The starting design was a 78-residue minibinder of three helices, modelled against the toxin Res from Pseudomonas putida.

Target: MILWRISAYADLSGTGGLRVSGRWHQAGRPVVYAATSPPGAMLEVLVHLEIDPEDFPTTMRLLRIELPDTVSQAQLPALQPGWSAQPELTRTLGNRFLDDCSALLLPVPSAIMPSTTNYLFNPRHPQAQSAKIQVEDFTPDSRLF

Starting binder: SREALRRLLASAQRRLRRARREAPPTPMAEELLQAGGMLIRMLERYIRENPPSDEAEAAFGAAFEAAFDLMERLVRSQ

Folding the sequences together gives this model.
Amino acid sequence: MILWRISAYADLSGTGGLRVSGRWHQAGRPVVYAATSPPGAMLEVLVHLEIDPEDFPTTMRLLRIELPDTVSQAQLPALQPGWSAQPELTRTLGNRFLDDCSALLLPVPSAIMPSTTNYLFNPRHPQAQSAKIQVEDFTPDSRLF
Amino acid sequence: SREALRRLLASAQRRLRRARREAPPTPMAEELLQAGGMLIRMLERYIRENPPSDEAEAAFGAAFEAAFDLMERLVRSQ
Repeated sequence: MILWRISAYADLSGTGGLRVSGRWHQAGRPVVYAATSPPGAMLEVLVHLEIDPEDFPTTMRLLRIELPDTVSQAQLPALQPGWSAQPELTRTLGNRFLDDCSALLLPVPSAIMPSTTNYLFNPRHPQAQSAKIQVEDFTPDSRLF
Repeated sequence: SREALRRLLASAQRRLRRARREAPPTPMAEELLQAGGMLIRMLERYIRENPPSDEAEAAFGAAFEAAFDLMERLVRSQ
């Protein structure tokens, strides 16, 4: 399976999660947030900018993350409407996934496109070693600027 | 359909040129326009490298439209 992330760094260490909380985790845990498509990864970056403009990456690398189709996945319980406005709920669920470390991936709904799936990737899980990363070049055509 | 993605590409290119022309000369506006350019490259590459698939093209197109529309809105708010 292929996942996508836009980041300043070309690794899956997720060490930013130790210092900064996200929607699905409280600070103190390594974690990688990933999308199922390149524009999905960009959408998540742009949404984050709208929330916290100072956290916008000044260098955007597009990471193609290749994983075996057999990697373990956990599952969220059914979510009630309004879950996207409840960070305590979503962080509790993500913290449990990361702390249990029983699966590599947790599929999560996108807060912007709820029919679209994003993934939490747990760098501490043994199957994390199976991931292969490529940095994709999507430099804009200079004539568009 | 593949034709719908090509129309989307042509439209997105015109919209990016307009957004560039109308954007203020701020570092944030420049970063947002770069993001728009990257999105166009993603769509160009997708059309070139992927065989036709109604479901996959619809999913890619929806994600592209959401991201590109947000980029435009953010540029306008600068």

The binder's second helix lay across a largely hydrophobic surface that included target Met42, Phe56, Met60 and Phe138. Its third helix ran along target Pro39, Leu43, Leu46 and Glu50, while its first reached the target's terminal Phe145. All structures and effects on binding described here came from computational prediction, not experiment. Each mutant was made from the running best binder, initially the starting design.

The first mutant combined R41Q and M42I. Binder Arg41 had touched target Phe138 and hydrogen-bonded to the Thr139 backbone, while binder Met42 met target Pro38, Pro39 and Phe138. With both introduced, predicted binding was essentially unchanged, and neither was kept. Glutamine preserved the hydrogen bond and isoleucine traded target Pro39 for Leu62, so each apparently did a similar job.

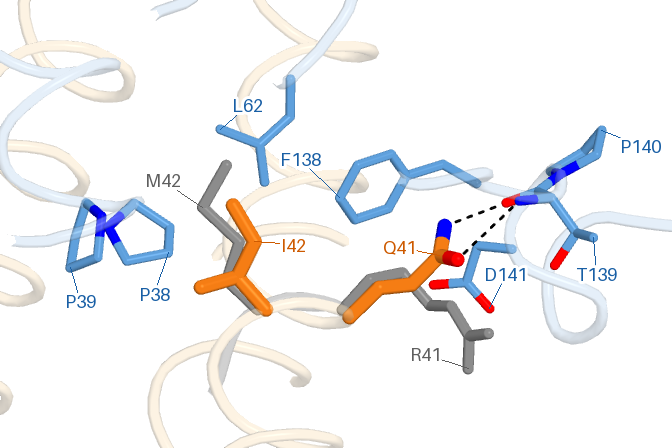
M42I and R41Q near target Pro38, Phe138 and Thr139, with old side chains gray, new ones orange and target residues blue. Throughout, dashed lines are the polar contacts of just the one model drawn; the text follows the consensus of the predictions, so the two can differ.

L33W, F64Y and A67V replaced residues touching target Phe145, Pro39 and Leu43, respectively. The trio weakened the modelled interaction. Tryptophan stayed on Phe145, valine moved to target Leu46, and tyrosine made no lasting contact. Lost packing against the proline may have contributed.

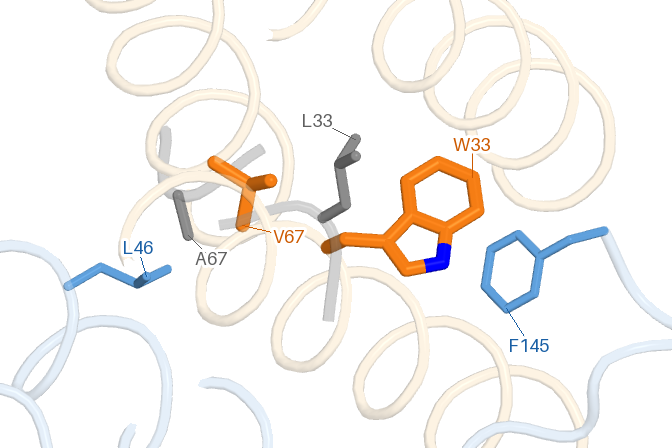
A67V and L33W with target Leu46 and Phe145, the old binder overlaid on the new pose.

R17Q and A63M altered an arginine grazing target Leu144 and an alanine resting on target Pro39. The computed verdict was destabilizing for binding. Methionine also reached target Gly40, Leu43, Met113 and Thr116, but binder Arg20 and Arg41 lost their hydrogen bonds to the target backbone, perhaps outweighing that gain.

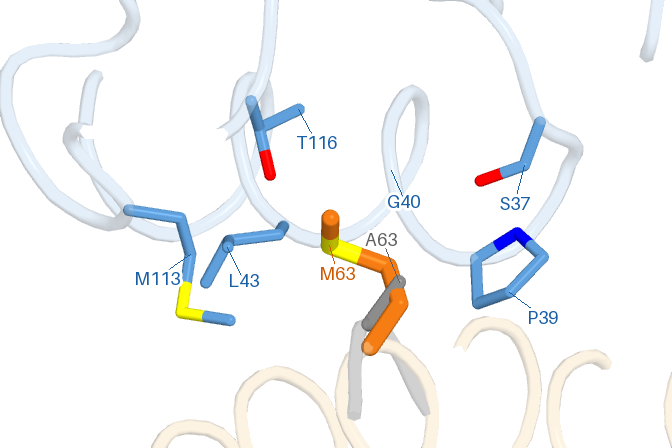
A63M among target Pro39, Leu43, Met113 and Thr116.

M38Y came with A67V. Binder Met38 had nestled among target Met42, Met60, Phe138 and Pro140, and binder Ala67 against target Leu43. When these entered the running best, predicted binding fell sharply. No reliable pose emerged; possibly a rigid ring could not fit where flexible methionine had.

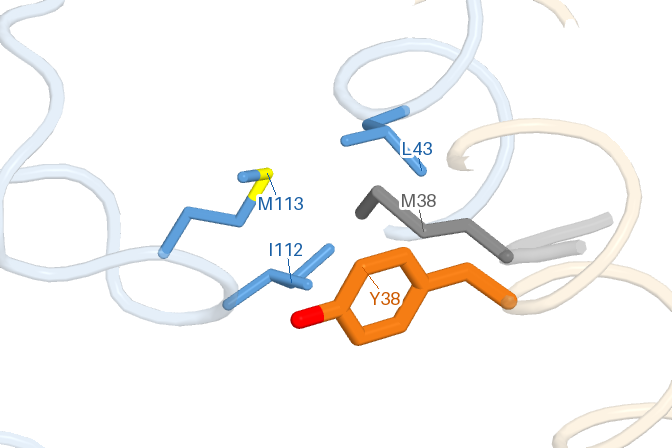
M38Y with target Leu43, Ile112 and Met113, the old binder overlaid.

L70F changed a single leucine, which lay against target Leu46 and Val47. It greatly weakened the modelled interaction. The binder's placement became uncertain, suggesting little room for an aromatic ring against this target helix.

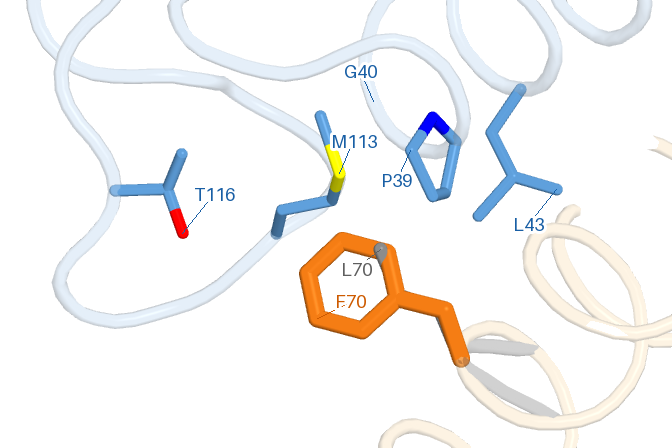
L70F with target Pro39, Leu43 and Met113, the old binder overlaid.

M71Q replaced a methionine that only brushed target Leu46. The prediction came out stabilizing, and this became the running best. Glutamine made no persistent target contact, while elsewhere binder Met28, Gln34 and Ala59 gained packing and others lost some. The contacts did not clearly explain the improvement.

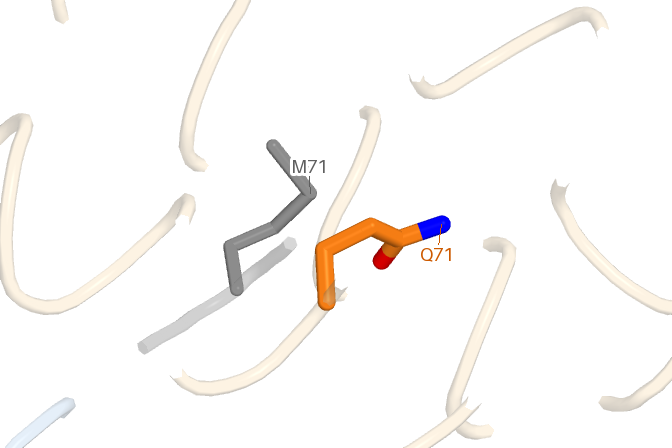
M71Q with the old binder overlaid and no target residue close enough to draw.

M42F and A58H changed binder Met42, now against target Pro38, Leu62 and Phe138, and an alanine skimming target Met113. With the pair in place, predicted binding was much weaker. There was no dependable pose to inspect, though crowding by phenylalanine was plausible.

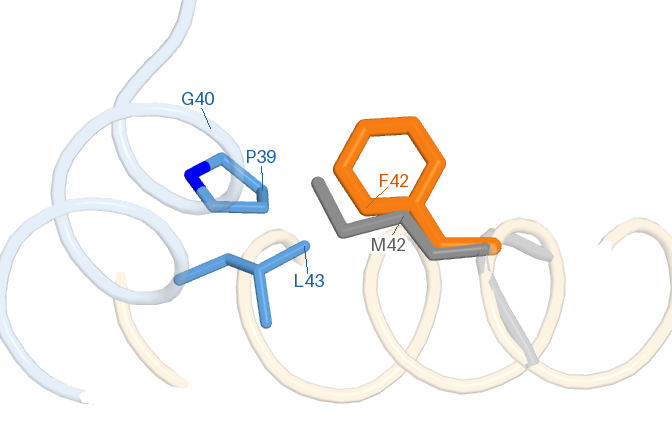
M42F with target Pro39, Gly40 and Leu43, the old binder overlaid.

L16M and I40L altered residues touching target Phe145 and Leu144, respectively. They severely weakened the computed interaction and left the pose unresolved. Both preserved hydrophobicity, so side-chain shape may have mattered near the target's tail or within the binder's fold.

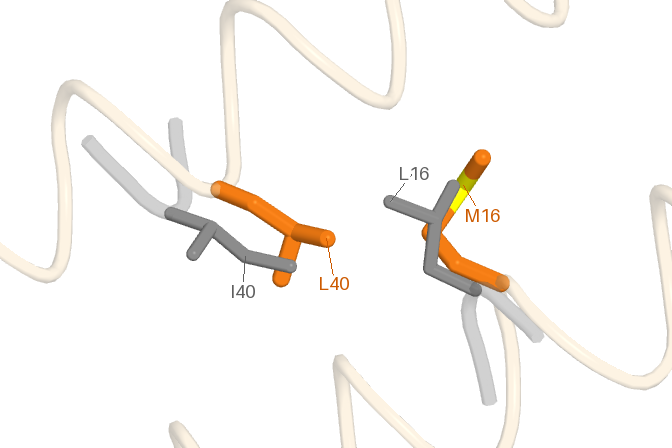
L16M and I40L with the old binder overlaid and no target residue within drawing range.

M42W, A58V and F60I changed the methionine beside target Pro38, Leu62 and Phe138, the alanine near target Met113, and a phenylalanine on target Pro39. The predicted verdict was strongly destabilizing, again without a trustworthy pose. This fitted a size limit at binder position 42, although neither aromatic was tested alone.

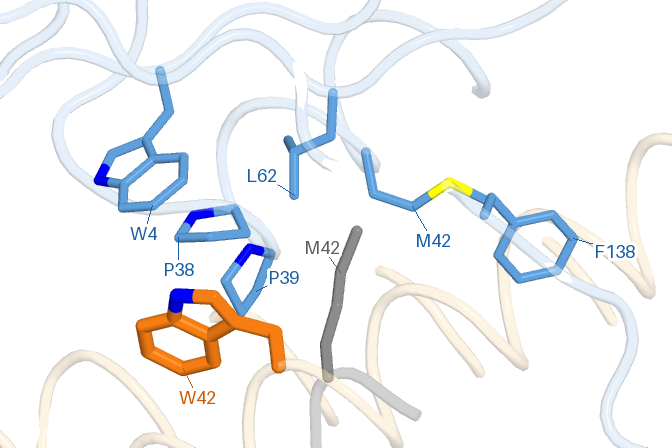
M42W among target Trp4, Pro38, Leu62 and Phe138.

A58M and A66I enlarged alanines that grazed target Met113 and rested on target Leu46, respectively. When they were introduced, modelled binding weakened. Methionine engaged Met113 and isoleucine covered target Leu43 and Leu46, but binder Ala63 left target Pro39. The added bulk may have unseated the third helix.

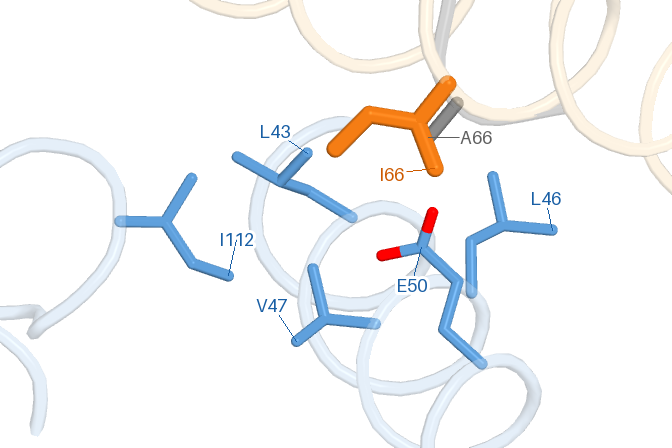
A66I beside target Leu43, Leu46 and Val47.

E31R and S77R replaced a glutamate against target Phe56 and Thr58 and a serine with no regular partner. They strengthened the predicted interaction and were carried forward. Binder Arg31 kept the Phe56 contact, and binder Arg77 formed a salt bridge with target Glu50. That charge pairing probably helped, though its share was not isolated.

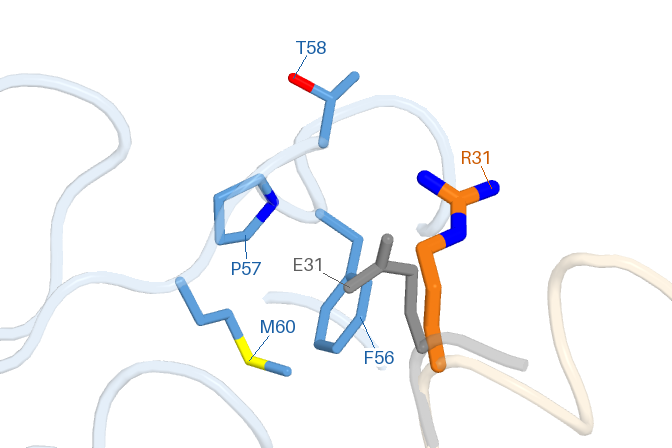
E31R beside target Phe56, Pro57 and Thr58.

A35I and R45E changed an alanine facing target Met42 and Met60 and an arginine that touched target Phe138 and paired with Glu136. The computed result was heavily destabilizing. Isoleucine added target Leu46 and Phe56, while glutamate put a negative charge beside Glu136, presumably turning attraction into repulsion.

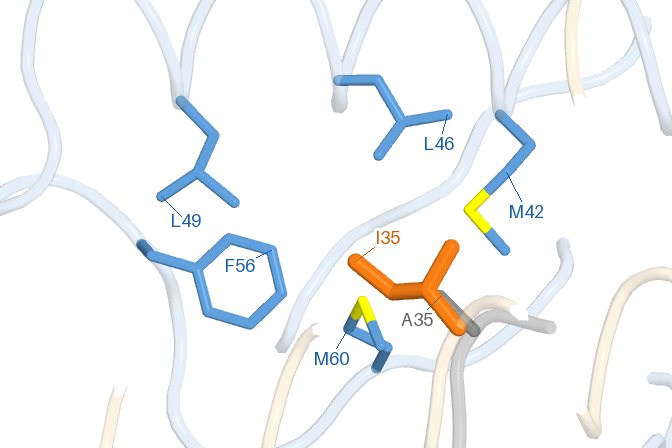
A35I among target Met42, Leu46, Phe56 and Met60.

M38V and R41M replaced the methionine on target Met42, Met60 and Phe138 and the arginine bonded to the target's Thr139 backbone. With both introduced, predicted binding dropped steeply. The pose shifted, valine did not reach Met60, and the hydrogen bond vanished, as methionine's side chain cannot donate one. Either loss could have mattered.

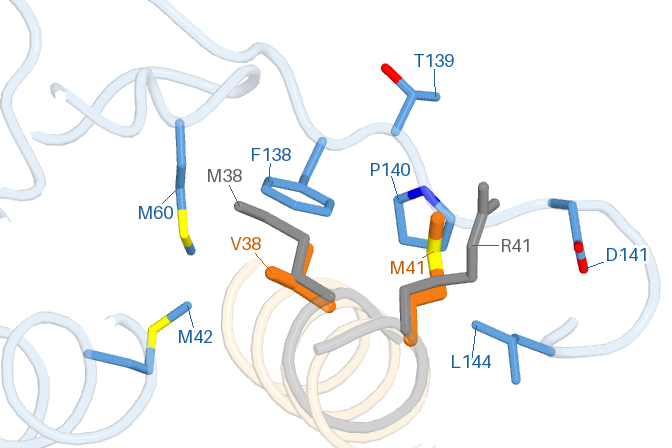
R41M and M38V near target Met42, Phe138, Thr139 and Pro140.

A35I then appeared alone, at the alanine facing target Met42 and Met60. It greatly weakened the modelled interaction, so the earlier loss could not simply be blamed on R45E. Isoleucine touched target Met42 and Leu46, while binder Met38 and Arg41 both lost target Phe138. Its particular shape may have displaced these neighbours.

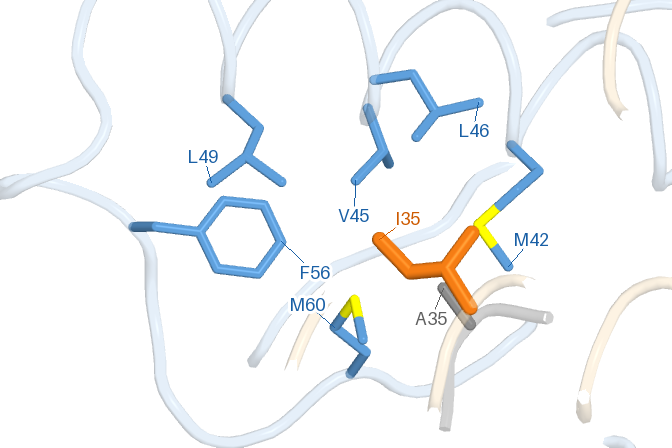
A35I with target Met42, Val45, Leu46 and Met60.

Q34R, A35M and A62R changed a glutamine on target Met60, that same alanine, and an alanine just reaching target Met113. The predicted verdict was slightly stabilizing, giving a new running best. Binder Arg34 met target Pro140, and binder Arg62 remained peripheral. Methionine spread across target Met42, Val45, Leu46, Leu49, Phe56 and Met60, perhaps adapting where isoleucine could not.

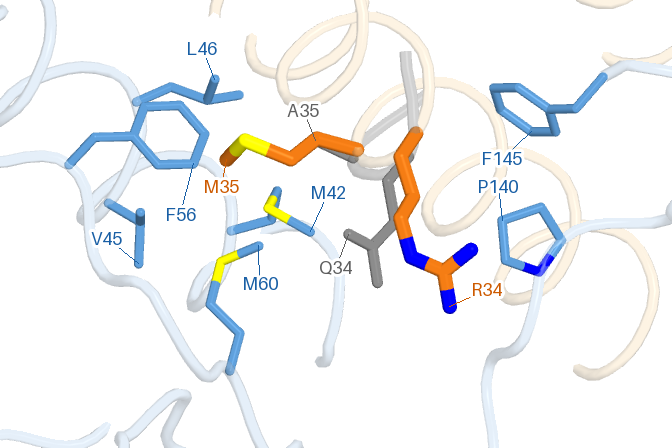
A35M and Q34R with target Met42, Leu46, Met60 and Pro140.

R20S and M35V replaced that methionine and an arginine that touched target Phe145 and bonded to the Arg143 backbone. When they were added, computed binding improved slightly, and both were kept. Serine stayed on Phe145, while valine touched target Met42, Leu46 and Met60. Valine is branched like isoleucine but one carbon smaller, which may have eased its fit, though the surrounding sequence also differed.

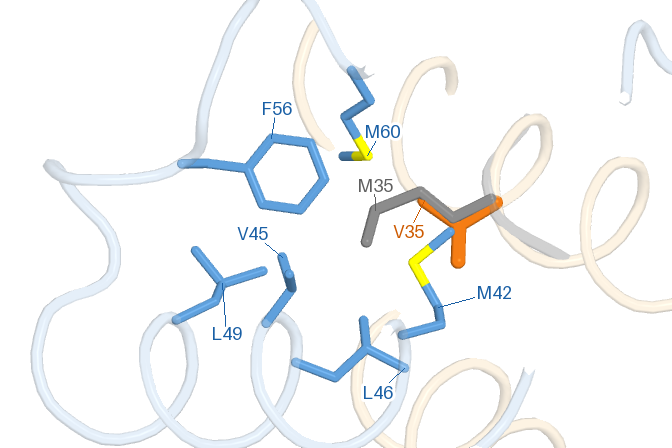
M35V facing target Met42, Leu46 and Met60.

M28F and A63H altered residues on target Phe56 and Pro39, respectively. They left the predicted interaction about the same and were not kept. Phenylalanine added target Pro53, and histidine hydrogen-bonded to target Ser37 and Thr116. The cost of stripping water from polar groups may have offset these gains.

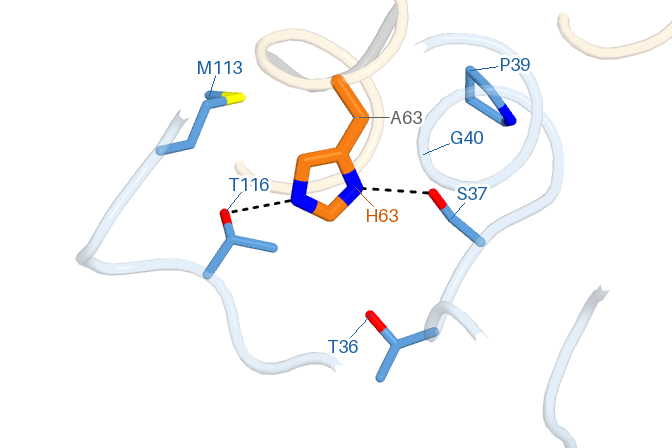
A63H near target Ser37, Pro39, Met113 and Thr116.

The best design overall carried R20S, E31R, Q34R, A35V, A62R, M71Q and S77R. It was predicted to bind far better than the start, with a confidently modelled interface.

Final binder: SREALRRLLASAQRRLRRASREAPPTPMAERLLRVGGMLIRMLERYIRENPPSDEAEAAFGRAFEAAFDLQERLVRRQ

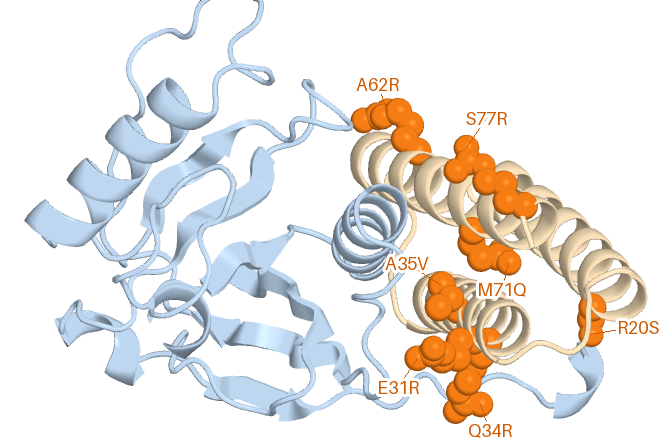
The final complex, with the target pale blue, the binder pale orange and side chains differing from the start as orange spheres.

The predictions favored a closely fitted hydrophobic centre on the binder's second helix: valine or methionine at 35 facing target Met42, Leu46 and Met60, methionine at 38, and methionine or isoleucine at 42 near target Phe138. On either side, binder Phe60 and Phe64 covered target Pro39, binder Leu70 met target Leu46 and Val47, and binder Leu16 and Ile40 held the target's tail. The favored polar groups were a hydrogen-bond donor at binder position 41 for the target's Thr139 backbone, and arginines at 45 and 77 for target Glu136 and Glu50. Glutamine was preferred to methionine at binder position 71, despite lacking a steady contact.

The clearest things to avoid in the binder were isoleucine at 35 and phenylalanine at 70, each tested alone. Combined mutations also cautioned against aromatics at 38 or 42 and against disturbing 16 and 40 together. Extra contacts from a larger side chain did not reliably improve predicted binding.